The binder covers a patch of an EthD domain-containing protein from Dothideomycetidae where a largely hydrophobic strand lies between a charged loop and a helix. Such a surface offers nonpolar side chains to pack against and backbone groups to hydrogen-bond with. The binder is a helical minibinder of 93 residues. All structures here are modelled, and the effects on binding are estimates that no experiment has tested.

Target sequence: MAGLTVLYHKGTTLDMDHYLKVHIPLVEKLWGPYGMESAKVYKMDDDAAFCAQATLTWGSLDQIKKALAAPATKEIQDDVKKFADKEPIFIFGETLVSTGQEGAKSKI

Starting binder: GPESALERAIRAAAERYGISEEEAEDAAEEIMEEFDISEDEMDEVIEVLEEREEGAMYGAFYLMAIANYAISPSVSRFFMEQAVAGARRLLNQ

Here is the predicted structure of the unmutated complex.
């Protein structure tokens, strides 16, 4: 398992209605075939360096890399311009542990 | 005179991603040094991606490499590798 973290710098103006109701479904549609499993979007504290974050869970780090390099990603990035005045940055990594109700996919 | 492709990329990264031009310039210098990419090669990559319609798919990757460097050099490297690969593919058409 792996995660993609998407970060919007402090001061980015975000149309949250478009982000949540249009962009996230588009991301699920286009990256789901590449192994994207779930998305969470966070509103960050006002004094944080980032004002919003998305955490996307994937089957593997290789799947994230293949998705980011795929033609479908251009359509996703073009949609960002419709709701954000600054583009986000990405961080990805391998999952080392997943716990909790939905995070416990197998015996711990 | 006219601004180089690299100078345009630094300004674009700063403007589009909300980082300072100084941060973008420092990241670009570190990327070129770390990945052993000359300024001439970087200019060529950027120009190929800007000139070709097909380059739009890869055009954001060099900006993402600059924008992500301070947070994760390994993610930055991934994006830069995609930009170079895209440029080389287009040059071979």
């Amino acid at each position: 398992m792996a995660g993609l973290t998407v970060l919007y710098h402090k001061g980015t103006t975000l149309d949250m209605d478009h982000y949540l109701k249009v962009h996230i479904p588009l991301v699920e549609k286009l990256w789901g075939p590449y192994g994207m499993e779930s998305a969470k979007v966070y509103k960050m504290d006002d004094d944080a360096a980032f004002c919003a974050q998305a955490t996307l869970t994937w089957g593997s780090l290789d799947q994230i890399k293949k998705a980011l390099a795929a033609p479908a990603t251009k359509e996703i990035q073009d949609d960002v311009k419709k709701f954000a005045d600054k583009e986000p940055i990405f961080i990805f990594g391998e999952t080392l542990v997943s716990t909790g109700q939905e995070g416990a996919k197998s015996k711990i | 005179g006219p601004e180089s492709a690299l100078e345009r990329a630094i300004r674009a990264a700063a403007e589009r991603y909300g980082i300072s031009e100084e941060e973008a310039e420092d990241a670009a210098e570190e990327i070129m040094e770390e990945f052993d990419i000359s300024e001439d090669e970087m200019d060529e990559v950027i120009e190929v991606l800007e000139e070709r319609e097909e380059g739009a798919m890869y055009g954001a990757f060099y900006l993402m490499a600059i924008a992500n460097y301070a947070i994760s050099p390994s993610v930055s490297r991934f994006f830069m590798e995609q930009a170079v690969a895209g440029a080389r593919r287009l040059l071979n058409q």

At the start, the binder's first helix meets the target's loop around Glu87. Its fourth and fifth helices cover the target's strand from Ile89 to Phe92 and the target's helix around Leu68.

## Step 1: Ile71 and Val75

With glycine in place of Ile71 and proline in place of Val75, the binder's predicted grip loosens greatly. Both original residues rest on the target's strand, Ile71 against Ile89 and Ile91, and Val75 against Ile91 and Phe92. The variant has no reliable placement. Glycine removes a side chain and proline can distort a helix, so either or both may be responsible. The starting design stays.

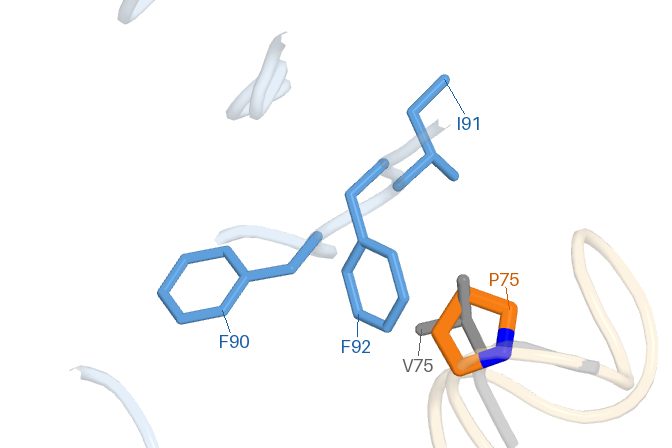
Proline in place of binder Val75, with the old side chain gray, the new one orange, and target Phe90, Ile91 and Phe92 blue. The close-ups each come from a single predicted structure, whose polar contacts are dashed; the text goes by what most predictions agree on, which may be fewer bonds.

## Step 2: Ile71

Given tyrosine in place of Ile71, the complex is expected to be more stable. This fourth-helix position keeps its contacts with target Ile89 and Ile91 and now reaches target His9 and Phe50. The larger ring probably covers surface that isoleucine leaves open. The change is carried forward.

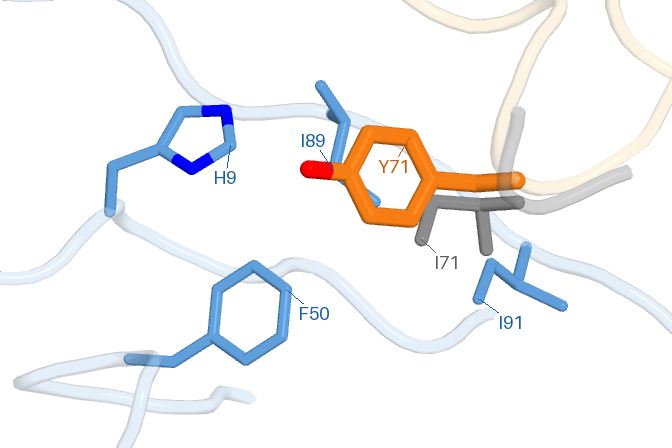
Tyrosine in place of binder Ile71, beside target His9, Phe50, Ile89 and Ile91.

## Step 3: Met64

Modelled with arginine in place of Met64, the design seems a far weaker binder. Methionine, on the fourth helix, lies against target Phe90, whereas the variant finds no dependable pose. Trading nonpolar packing for a charge may be costly in these particular surroundings. Met64 stays.

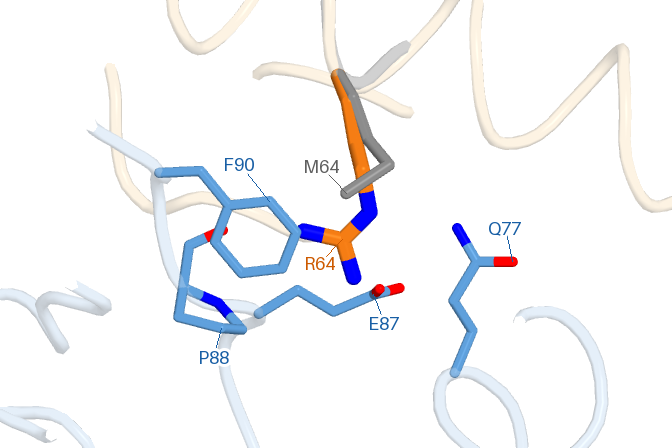
Arginine in place of binder Met64, laid onto the earlier pose near target Gln77, Glu87, Pro88 and Phe90.

## Step 4: Arg16 and Met64

Next come asparagine in place of Arg16 and arginine in place of Met64: predicted binding is much worse. Arg16 makes a salt bridge and a backbone hydrogen bond with target Glu87, and Met64 touches target Phe90. The variant cannot be placed with confidence. Since Arg64 alone does similar harm, we learn little about the asparagine. Neither is kept.

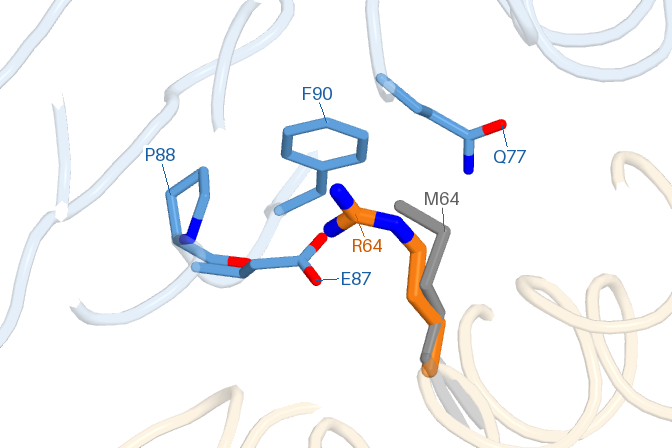
Arginine in place of binder Met64 in the double variant, overlaid on the earlier pose near target Glu87 and Phe90.

## Step 5: Phe79

Tyrosine in place of Phe79 makes predicted binding weaker. Phenylalanine, on the fifth helix, sits against target Leu68 and Phe90, while tyrosine only grazes them. Its added hydroxyl probably suits this nonpolar spot poorly, and the change is dropped.

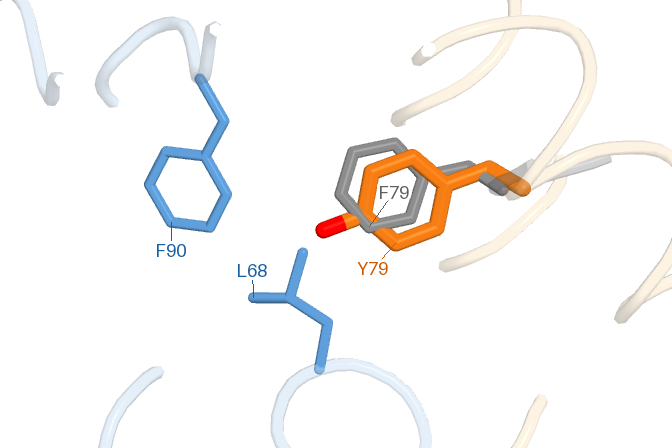
Tyrosine in place of binder Phe79, with target Leu68 and Phe90.

## Step 6: Tyr71

Set against the best design so far, the variant with glycine in place of Tyr71 is computed to bind far more weakly. The ring's contacts with target His9, Phe50, Ile89 and Ile91 disappear, and glycine makes no lasting ones. Lost packing is the likely cause. Tyr71 stays.

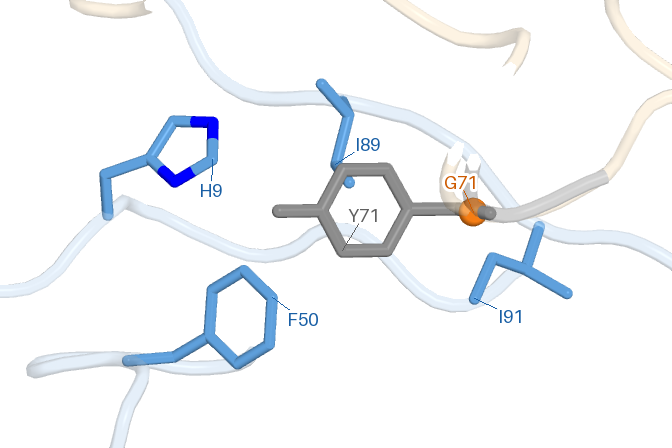
Glycine in place of binder Tyr71, with target His9, Phe50, Ile89 and Ile91.

## Step 7: Tyr62

With leucine in place of Tyr62, the predicted grip tightens. Neither residue at this fourth-helix position keeps in touch with the target, so the contacts do not explain the gain. Leu62 joins Tyr71 in the best design so far.

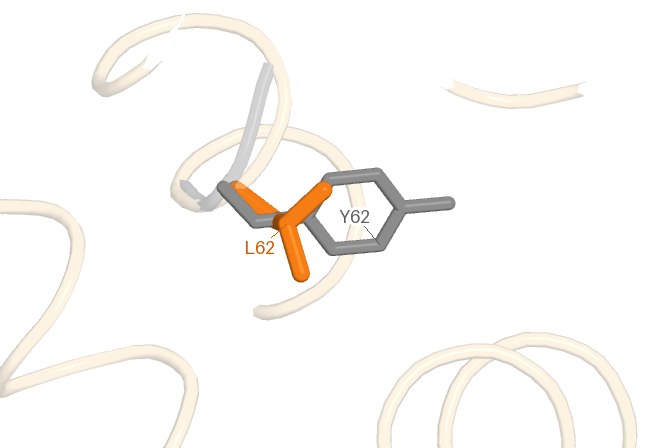
Leucine in place of binder Tyr62, with no target residue near enough to draw.

## Step 8: Tyr71

If the binder takes asparagine in place of Tyr71, the complex is expected to be much less stable. The binder shifts to a different pose, exchanging the ring's packing against target His9, Phe50 and Ile89 for a backbone hydrogen bond to target Lys81. A small polar residue apparently cannot stand in for the ring, which is retained.

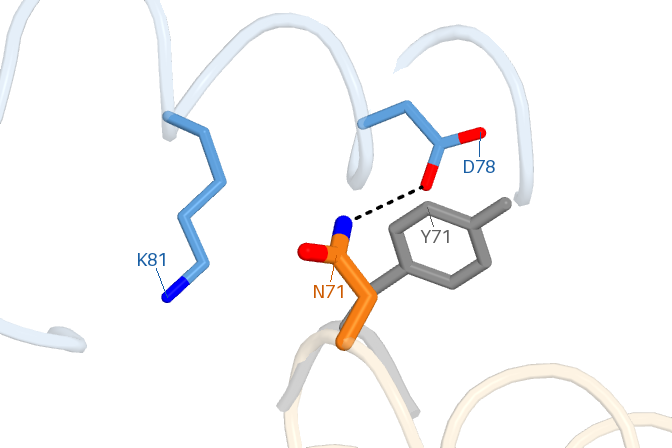
Asparagine in place of binder Tyr71, with the old binder laid onto the new pose near target Asp78 and Lys81.

## Step 9: Arg16

The variant with valine in place of Arg16 appears, as modelled, to be a weaker binder. Valine keeps the backbone hydrogen bond to target Glu87 and rests against that residue, but cannot form the salt bridge. That loss, or valine's poorer fit in a helix, may outweigh removing a positive charge near target Lys81. Arg16 stays.

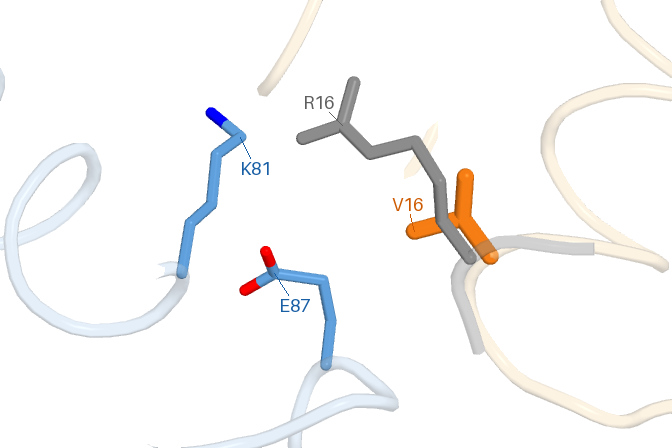
Valine in place of binder Arg16, with target Lys81 and Glu87.

## Step 10: Asn68

Now consider glutamine in place of Asn68: it is predicted to bind far worse. Both amides reach from the fourth helix to touch target Ile89 and hydrogen-bond to the backbone of target Phe90. Glutamine adds packing against Phe90, but binder Val75 loses target Phe90 and Ile91. The longer side chain may push the neighbouring helix off the strand. Asn68 stays.

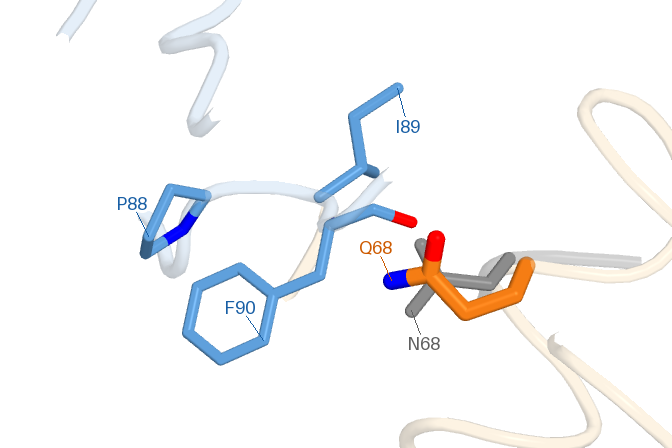
Glutamine in place of binder Asn68, with target Pro88, Ile89 and Phe90.

## Step 11: Met64 and Phe79

Arginine in place of Met64, together with methionine in place of Phe79, makes predicted binding stronger. Arg64 still lies against target Phe90 and adds a salt bridge to target Glu87 and a hydrogen bond to the backbone of target Pro88. Met79 keeps target Leu68 but leaves Phe90. Binder Asn68 gains contact with target Phe90, and binder Ser72 with target Ile91.

Recall that Arg64 does harm in step 3. Flexible methionine may make room for it, but Leu62 has also arrived since, and Met79 is untested alone. The pair is credited, and carried forward, together.

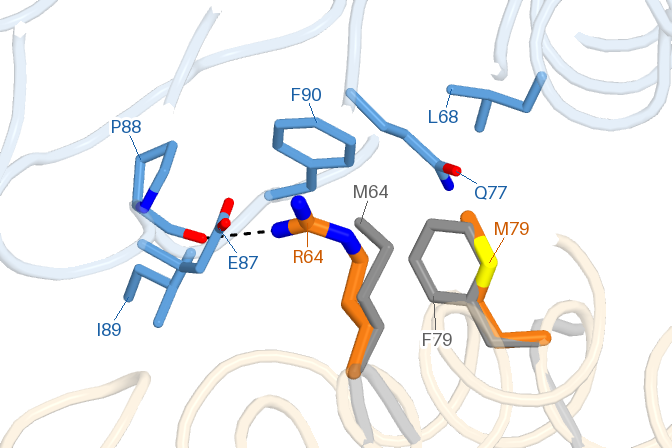
Arginine in place of binder Met64 and methionine in place of Phe79, with target Leu68, Glu87, Pro88 and Phe90.

## Step 12: Val75

With tryptophan in place of Val75, the computed grip loosens sharply. Valine sits on target Phe90, Ile91 and Phe92, while tryptophan keeps Phe92 and turns to target Lys65 and Leu68. Binder Tyr71 gains a contact, but binder Glu15, Ser72 and Phe78 lose theirs with target Lys86, Ile91 and Phe92 respectively. The bulky ring probably unsettles the wider interface. Val75 stays.

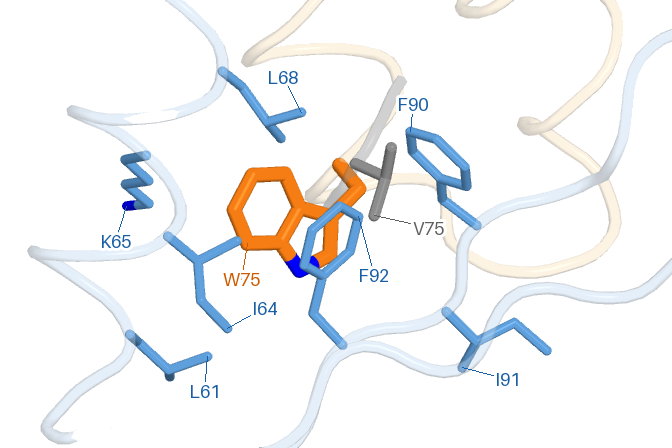
Tryptophan in place of binder Val75, with target Lys65, Leu68, Phe90, Ile91 and Phe92.

## Step 13: Arg16 and Ala60

Given tyrosine in place of Arg16 and glycine in place of Ala60, the complex is expected to be about as stable as before. By now Arg16 holds target Glu87 only through a bond between backbones, which tyrosine preserves. Glycine gives up just a faint touch on target Gln77. Little seems to be at stake, and neither change is adopted.

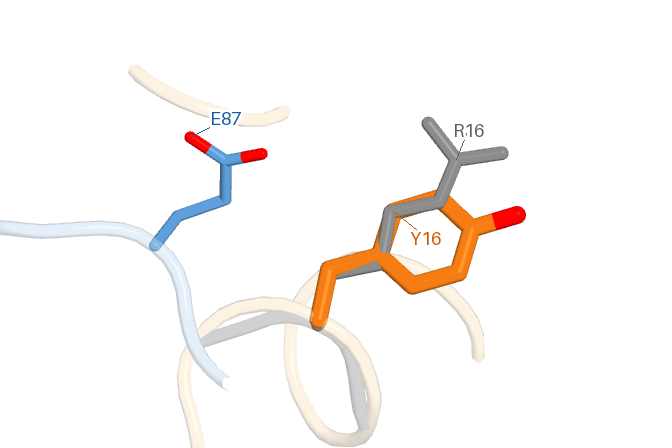
Tyrosine in place of binder Arg16, with target Glu87.

## Step 14: Ala67

Modelled with methionine in place of Ala67, the design seems a weaker binder. Alanine, on the fourth helix, only brushes target Ile89, whereas methionine presses on target Glu87. Binder Arg16 also gains packing there, while binder Tyr17 trades Glu87 for target His9 and Ile89. Methionine may crowd the charged loop. Ala67 stays.

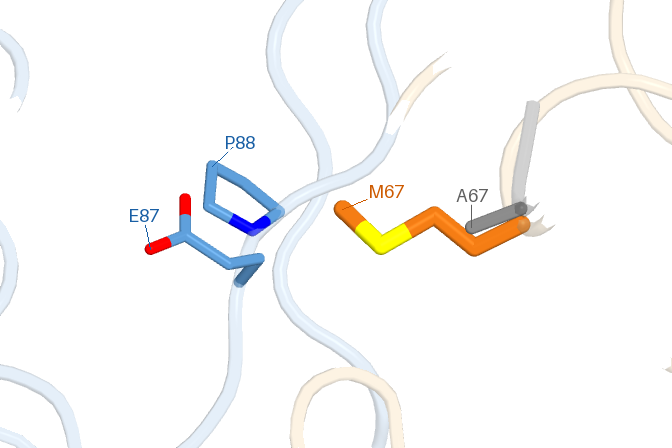
Methionine in place of binder Ala67, with target Glu87 and Pro88.

## Step 15: Arg64

Take serine in place of Arg64: predicted binding is about the same. Arginine's links to target Glu87, Pro88 and Phe90 all go, as does the packing of binder Asn68 against Phe90. The contacts do not explain this tolerance, which cautions against crediting the salt bridge for step 11. Arg64 remains.

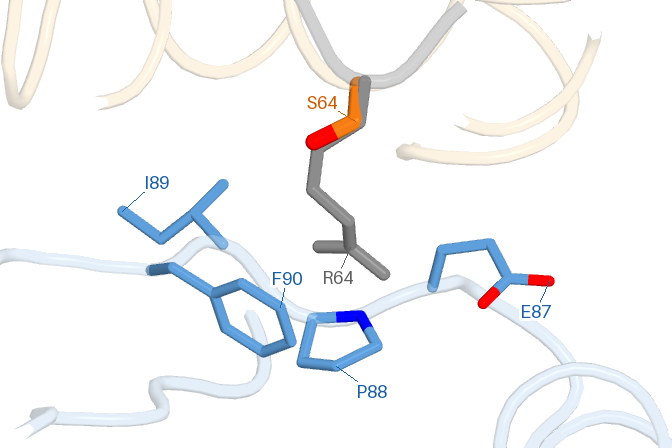
Serine in place of binder Arg64, with target Glu87, Pro88, Ile89 and Phe90.

## Step 16: Phe61

Leucine in place of Phe61 makes computed binding much weaker. The ring reaches from the fourth helix to target Ala69. Leucine merely skims target Leu68, and binder Phe78 loses its hold on that residue. The ring's reach probably helps seat the binder on the target's helix. Phe61 stays.

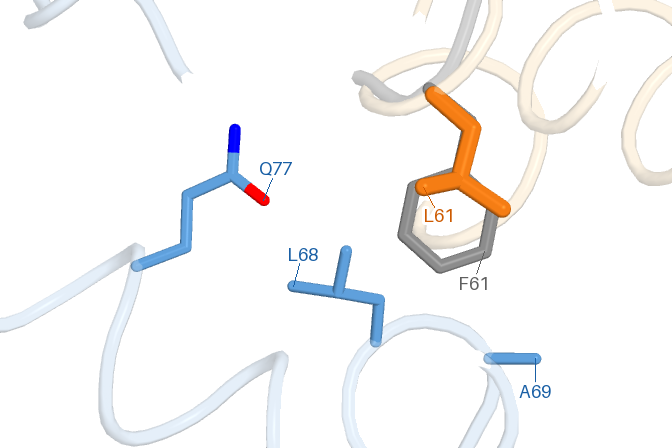
Leucine in place of binder Phe61, with target Leu68, Ala69 and Gln77.

## Step 17: Tyr17

Compared with the best design so far, the variant with asparagine in place of Tyr17 is predicted to be a weaker binder. Tyrosine, on the first helix, covers target Glu87 and Pro88. Asparagine keeps Glu87 and adds a backbone hydrogen bond to target His9, but leaves Pro88, and binder Glu15 loses its bond to target Lys86. The new bond apparently does not repay these losses. Tyr17 stays.

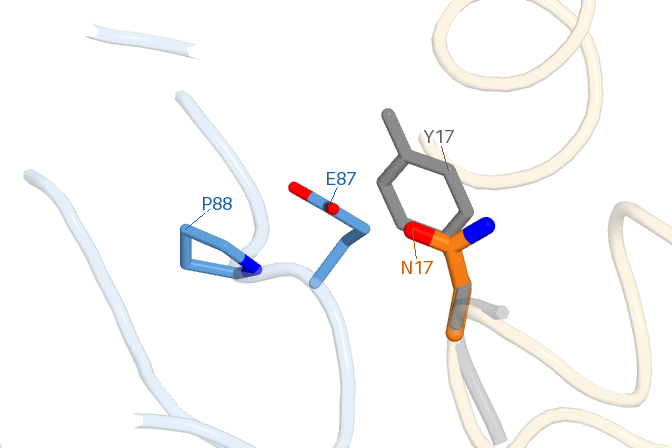
Asparagine in place of binder Tyr17, with target Glu87 and Pro88.

## Step 18: Tyr71

With leucine in place of Tyr71, the predicted grip loosens greatly. Tyrosine spans target His9, Phe50 and Ile89, whereas the leucine variant settles into no convincing pose. Since isoleucine does support a pose here, shape seems to matter as well as hydrophobicity. Tyr71 is kept.

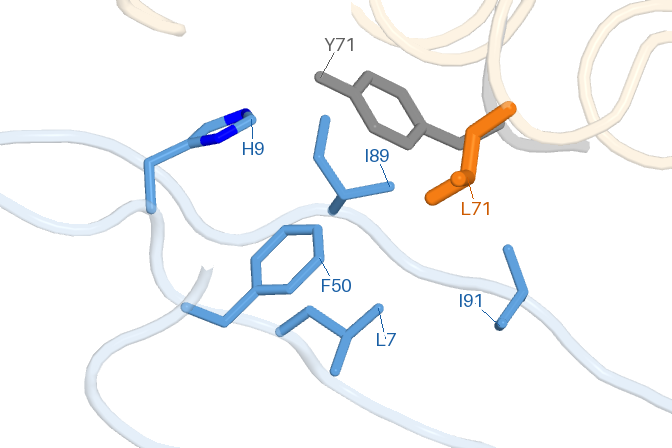
Leucine in place of binder Tyr71, with target Leu7, His9, Phe50, Ile89 and Ile91.

## The design and its target

The best design overall comes from step 11 and carries Leu62, Arg64, Tyr71 and Met79. It is predicted to bind far better than the start, with a confidently modelled interface.

Final binder: GPESALERAIRAAAERYGISEEEAEDAAEEIMEEFDISEDEMDEVIEVLEEREEGAMYGAFLLRAIANYAYSPSVSRFMMEQAVAGARRLLNQ

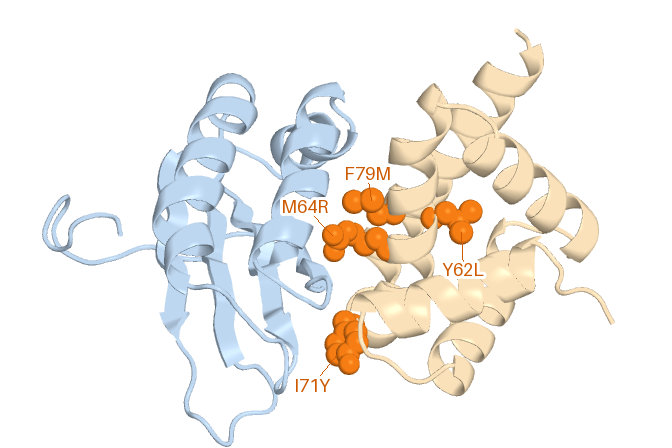
The whole final complex, with the target pale blue, the binder pale orange, and side chains that differ from the start as orange spheres.

The predictions favor a close fit along the target's strand from Ile89 to Phe92. On the binder, that means tyrosine at 71 to reach target His9 and Phe50, a short amide at 68 to bond with the strand's backbone, and compact valine at 75. Against the target's helix they favor the ring of binder Phe61, alongside nonpolar Phe78 and Met79. At the target's loop they favor the ring of binder Tyr17, and arginine over valine at binder position 16, although the bond that persists there is a backbone one.

Binder Leu62 is favored without steady contact with the target. Arg64 is favored only in the design that also has Leu62 and Met79, where serine does about as well. The models argue against glycine, asparagine or leucine at binder position 71, extra length or bulk at 67, 68 and 75, smaller replacements for the rings at 17 and 61, and tyrosine's hydroxyl at 79.